# Fitting a helical minibinder to a bacterial plasmid stabilization protein

The target, a bacterial plasmid stabilization system protein, presents leucines and phenylalanines interspersed with charged side chains and backbone polar groups. Covering the oily parts is favorable, but any polar group stripped of water along the way needs a new partner. A 63-residue minibinder has to meet both demands with three helices.

Target sequence: MAKKPAVKFTANFERNLEDIELFLTEEEAPQAFDGLLDELLETVTPNLERFPEMGRPFLARQPRSVETINALATLSAKLSALTQDMDALREYVLKDYLLLYALTGGTIYLLAIRHQRQLSFDFEGHWGR

Starting binder: MRRSSRAAREFLERVRRSVEEGEEALRRGDPEFYLIFRLDELFASLEIFIELLIVYGLERFRR

The predicted pose of the binder on its target:
């Protein structure tokens, strides 16, 4: 009997949502947060329940720079210490957000979500030390 | 200020419930959930997330 996968969430994903709400408030667009939550409940979750492999494998990208190649190798090494299934980590792309999820044991775990402009800001903050 | 959308409240409650279930599974020592906990820690790390930004931000969000 075919069974739809459960969609679950992690503590990091919850914290990421809180960070997005703060970010959107600072960008004077707090009403966009309700729109994101509506989309996550009514579109993203049902899509993943129906098509759990619809996201692209995150590690299947072809990096084009030395920095990107090194970052992917580091991530691959850390993931291989945790699991043999390197294709379990997938991305789901929304207009303004990137979601990362794992599909394992018939369950989907949403691990992270970031706003695309938030990603650029965090990158600059890290390197501006 | 409160979020007031019915769908928004429903989704956040679902997220909260899922996190609580995971915390209990970790306390029980559920070996399958241990992998998920380690993945969660990995993505909570700023170092790893910055490396993901290098892969995705430079290639995807430059348009």

All structures and binding effects described here are computed, and none is measured. Each design is made from the template, meaning the best sequence so far.

## Helices 1 and 2 near the target's N-terminal segment

Upon F11I/D40Y, the complex is predicted to form less readily. Binder Phe11 lies among target Phe9, Phe13, Leu37, Leu40 and Leu41, and isoleucine no longer reaches Phe13. Binder Tyr40 rests on target Ala11 and Asn12 but lacks the aspartate's hydrogen bonds to Thr10 and the Asn12 backbone. The binder also shifts, and its Arg14 loses a salt bridge to target Glu49. Either replacement could be responsible, and neither is kept.

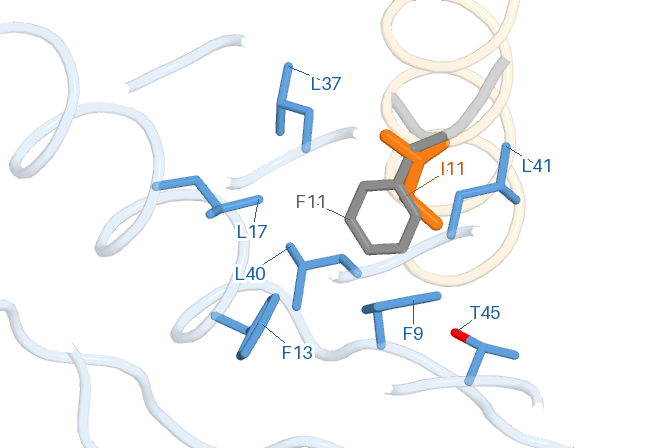
F11I, with the old side chain gray, the new one orange and target residues, including Phe9, Phe13 and Leu37, blue. Here and below, any dashes link polar atoms that lie close in one sampled model; a bond that most other predictions lack is treated as absent in the text.

## The middle of helices 3 and 1

If the binder is edited by I50Y/E51S, it is expected to bind about as strongly, so the template stands. Binder Ile50 touches target Trp127, and binder Glu51 lies against target Ala71 and Thr74. Neither new side chain finds a lasting partner, which suggests that these particular contacts are dispensable.

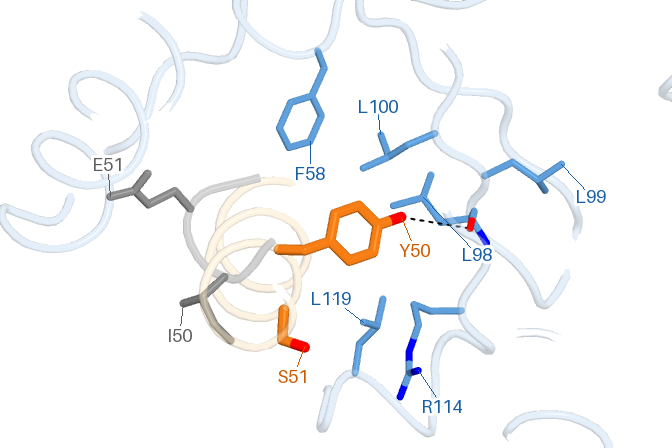
I50Y/E51S, with the old binder laid onto the new pose and target Phe58, Leu100 and Arg114 among the residues drawn.

The sequence containing V19F is predicted to bind far more loosely and is dropped. Binder Val19 fits against target Thr10, Ala11 and Glu14. The ring keeps Thr10 and Ala11 but loses Glu14, and the hydrogen bond from binder Asp40 to target Thr10 disappears. The space is probably too shallow for phenylalanine, whose bulk disturbs the neighboring polar contact.

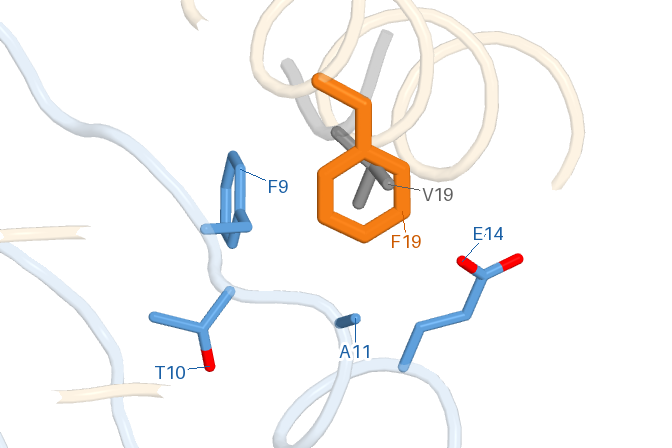
V19F beside target Phe9, Thr10, Ala11 and Glu14.

Predicted affinity for L52A/E59D is essentially unaltered, and the template stays. Binder Leu52 meets target Phe58, whereas alanine meets Phe123 and Trp127, perhaps trading one hydrophobic contact for another. Binder Glu59 only grazes target Arg64, so little seems to be sacrificed when the shorter aspartate makes no stable contact.

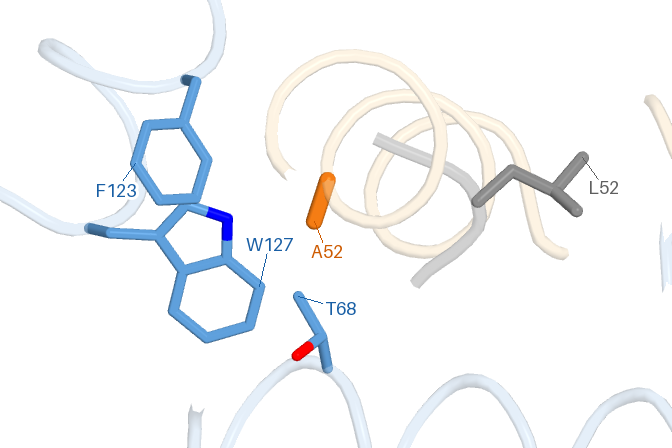
L52A, with the old binder laid onto the new pose, near target Thr68, Phe123 and Trp127.

With V15E, the modelled complex forms far less readily, and valine stays. Binder Val15 sits against target Phe9 and Glu14. The variant cannot be placed on the target with confidence, so its contacts are unknown. A plausible cause is that a carboxylate would be partly buried against an aromatic ring, next to another negative charge.

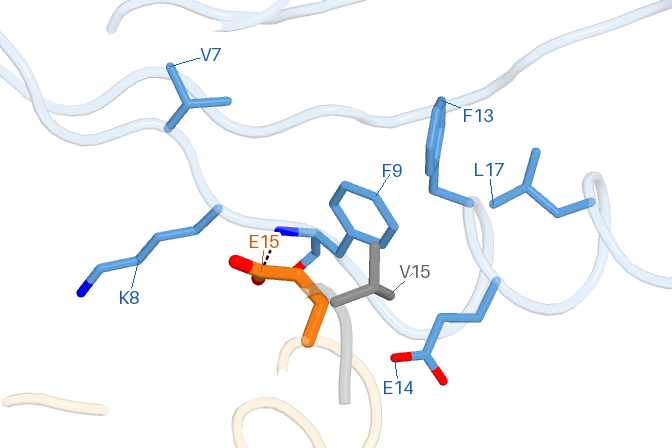
V15E with target Phe9, Phe13, Glu14 and their neighbors.

## Along helix 3

Given R60W, the binder is expected to hold the target more strongly, and this design becomes the template. Binder Arg60 sits close to target Arg56, positive against positive. Tryptophan instead lies against target Leu98 and Gln116 and hydrogen-bonds to the latter, while binder Phe43 gains contact with target Phe58. Relief of repulsion and added packing may both contribute.

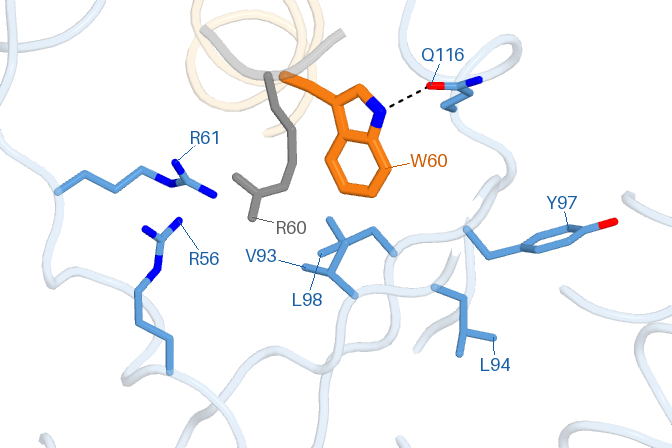
R60W among target residues including Arg56, Leu98 and Gln116.

The design carrying I48R/R62F binds more loosely in the prediction and is set aside. Binder Ile48 covers target Leu75 and Lys78, arginine finds no settled contact, and binder position 62 stays free with either side chain. The pose moves, separating binder Phe43 from target Phe58. Lost hydrophobic packing at 48 is the likelier cause, though the pair is not tested separately.

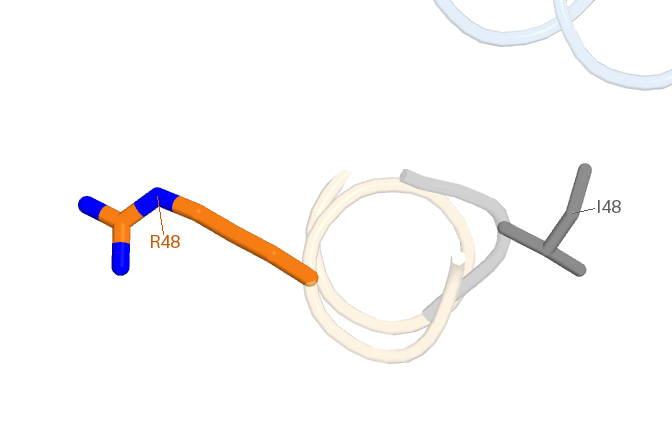
I48R, with the old binder laid onto the new pose and no target residue near enough to draw.

Computed affinity for E51F is compromised, so glutamate remains. Both side chains touch target Ala71, Thr74 and Leu75, and the differences lie elsewhere. Binder Glu47 loses its salt bridge to target Lys78, and binder Ile48 leaves that lysine too. Binder Phe43 gains a backbone hydrogen bond to target Asn12 but parts from Phe58. The ring apparently unsettles its neighbors without reaching anything new.

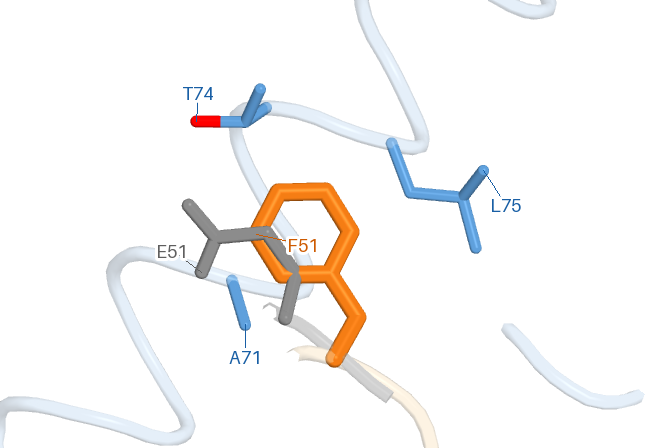
E51F against target Ala71, Thr74 and Leu75.

## The start of helix 1 and the center of helix 3

Upon A8G/L53V, the complex is predicted to form more readily, and both replacements join Trp60 in the template. Binder Ala8 contacts target Leu37 and makes a backbone hydrogen bond to Asp38, while glycine merely brushes them. Binder Val53 keeps the leucine's contact with target Leu119 and adds Phe123. That hydrophobic gain is the more visible explanation, but neither replacement can be credited alone.

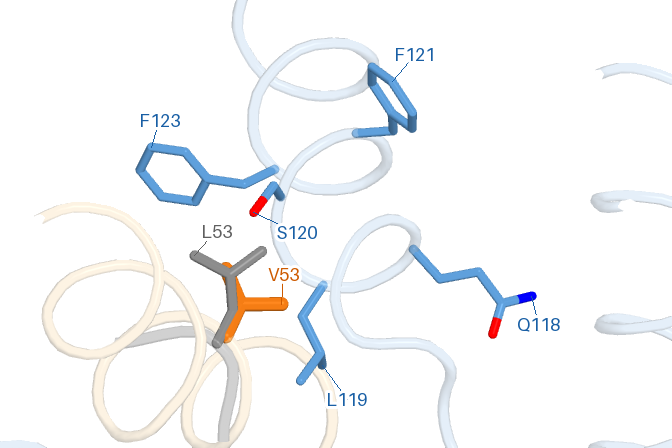
L53V beside target Leu119, Phe121 and Phe123.

If this new template is edited by E51F, it is expected to bind less strongly, and the replacement is discarded. Binder Glu51 spans target Ala71, Thr74 and Leu75, but the ring retains only Ala71. Although binder Tyr56 gains a hydrogen bond to target Arg61, binder Phe43 again loses target Phe58. Since serine is tolerated alongside I50Y, the trouble is probably the ring's bulk more than the missing charge.

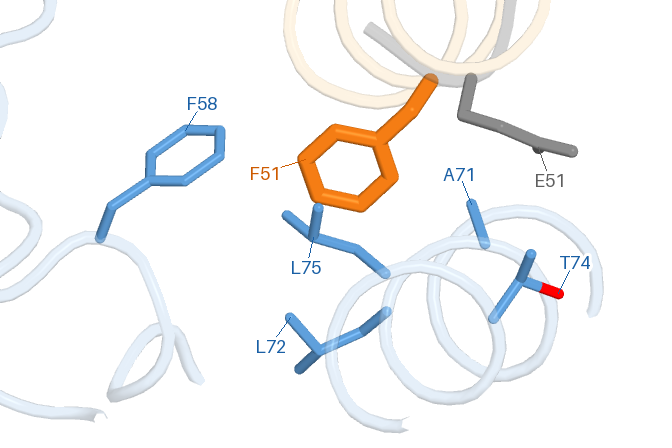
E51F with target Phe58, Ala71, Leu72, Thr74 and Leu75.

## Polar and nonpolar contacts across the helices

The sequence containing D40R is modelled as binding far more loosely and goes no further. Binder Asp40 hydrogen-bonds to target Thr10 and the backbone of Asn12, whereas arginine simply leans on Thr10. The earlier tyrosine loses the same bonds, suggesting that this spot needs a short hydrogen-bond acceptor.

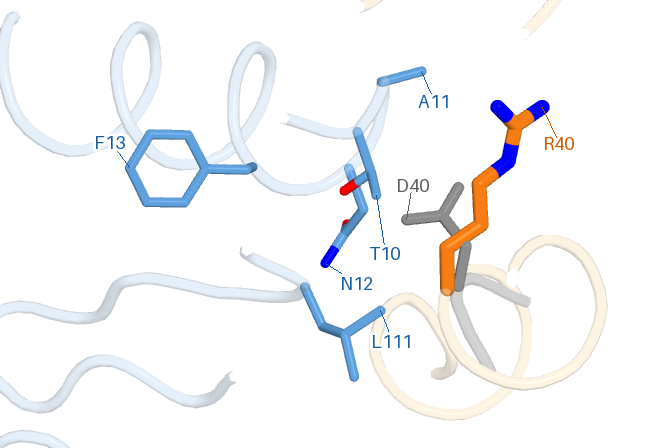
D40R near target Thr10, Ala11 and Asn12.

Predicted affinity for L52G is severely compromised, and leucine is retained. In this template binder Leu52 contacts target Phe58 and Leu100, while glycine hardly reaches Thr68. The binder shifts, and its Glu21 loses a salt bridge to target Lys8. Alanine is tolerated here in an earlier template, together with E59D, so side-chain size may not be the whole story: glycine probably also destabilizes the middle of helix 3.

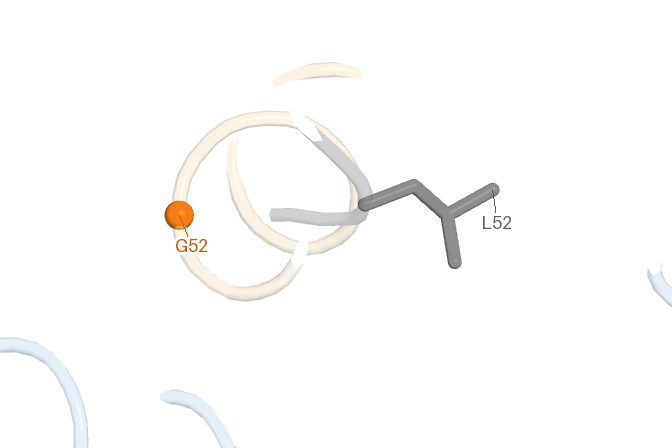
L52G, with the old binder laid onto the new pose and no target residue within drawing distance.

With S18I/L58M, the computed complex forms far less readily, leaving the template unchanged. Binder Ser18 hydrogen-bonds to the backbone of target Phe9. Isoleucine still touches target Lys8 and Phe9 but has no hydroxyl to offer. Binder Met58 abandons the leucine's contact with target Phe123 and only skims Ser65, Glu67 and Thr68. The salt bridge to target Lys8 also goes. An unsatisfied backbone group could be costly, though methionine may share the blame.

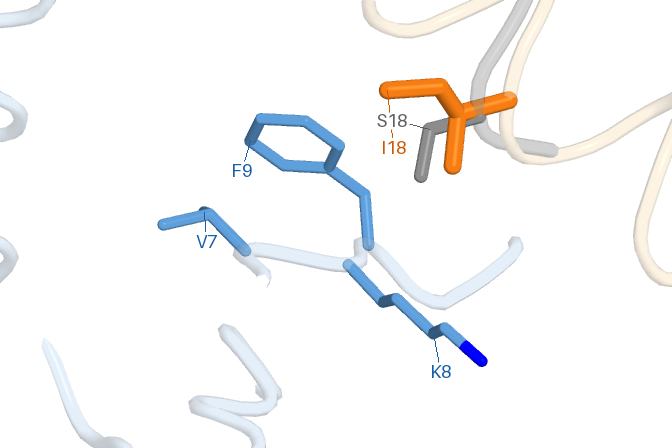
S18I alongside target Val7, Lys8 and Phe9.

If the binder takes A7G/Y56H, it is predicted to bind less strongly, so neither is adopted. Binder position 7 is marginal to the interface either way. Binder Tyr56 lies against target Phe58, Arg61, Glu91 and Leu98. Histidine preserves its hydrogen bond to Glu91 and its contact with Leu98, but loses Phe58 and Arg61. The smaller ring may cover too little surface, and glycine could also loosen helix 1.

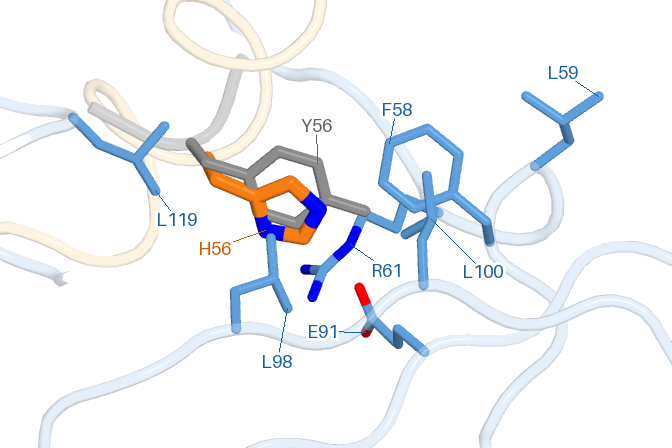
Y56H among target residues including Phe58, Arg61, Glu91 and Leu98.

The design containing A44L/F49N is expected to bind more loosely and is not carried forward. Binder Leu44 adds target Arg15 to the alanine's contact with Asn12. Binder Phe49 rests on target Arg114, Leu119 and Asp122, whereas asparagine offers only a hydrogen bond to Arg114. That bond may not repay the lost aromatic surface, although crowding by the leucine cannot be excluded.

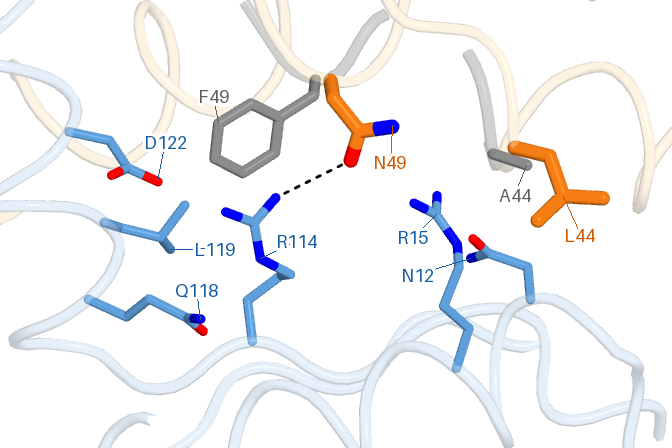
A44L/F49N with target Asn12, Arg15, Arg114, Leu119 and Asp122.

## The N-terminal loop and helix 2

Modelled affinity for S4Y/L42F is improved, and both replacements enter the template. Binder Ser4 scarcely meets target Asp34, while tyrosine lies against target Glu21 and Phe33 and hydrogen-bonds to that glutamate. Binder Phe42 keeps the leucine's contacts with target Lys78, Leu79 and Leu82 and extends to Leu75. Farther off, binder Glu59 gains hydrogen bonds to target Ser65, though some packing elsewhere is lost. Both rings plausibly fill available space, and their contributions cannot be separated.

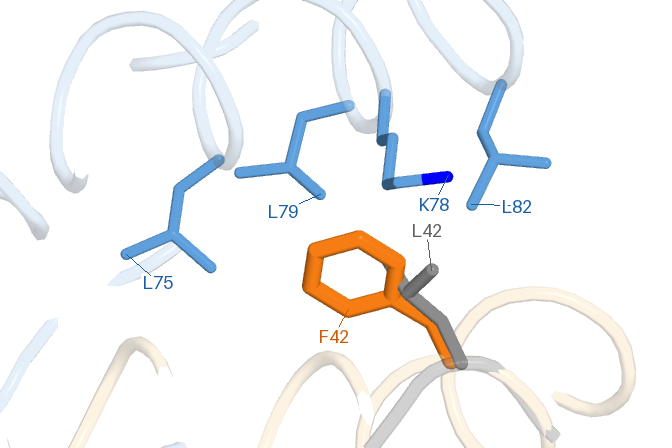
L42F against target Leu75, Lys78, Leu79 and Leu82.

## What this target wants from a binder

The best design overall carries S4Y/A8G/L42F/L53V/R60W. It is predicted to bind far better than the starting sequence, with a confidently modelled interface.

Final binder: MRRYSRAGREFLERVRRSVEEGEEALRRGDPEFYLIFRLDEFFASLEIFIELVIVYGLEWFRR

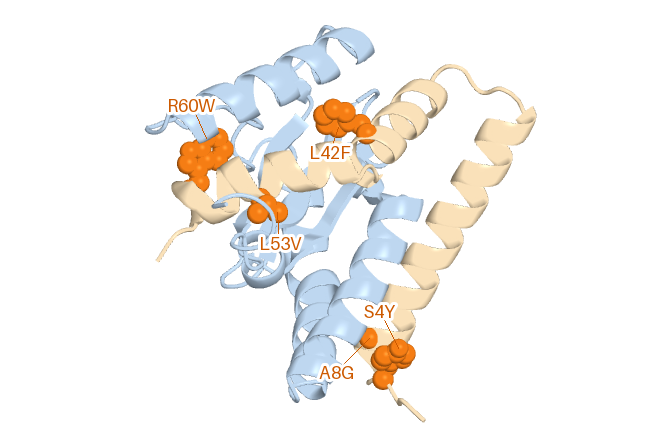
The whole final complex, with the target pale blue, the binder pale orange and side chains that differ from the start as orange spheres.

The predictions favor compact binder side chains against the target stretch from Phe9 to Glu14. Binder Val15 and Val19 supply close nonpolar packing, and Asp40 supplies hydrogen bonds; single replacements at each are very costly. Paired replacements suggest also keeping the binder's Phe11 in its hydrophobic pocket and its Ser18 hydroxyl on the target backbone.

Elsewhere the predictions favor aromatic residues at binder positions 4, 42, 49, 56 and 60, with aliphatic ones at 48, 52 and 53. Among the gains, only Trp60 is isolated, and its partners vary: in the final complex it lies on target Leu59, Arg61 and Leu72, while binder Phe61 covers target Leu98 and Gln116. Contact between binder Phe43 and target Phe58 also seems worth preserving, since many of the poorer designs lose it.

On the binder, the predictions argue against a negative charge at 15, arginine at 40 or 60, phenylalanine at 19 or 51, and glycine at 52. They favor added bulk where it reaches new target surface and leaves the short hydrogen-bonding side chains in place.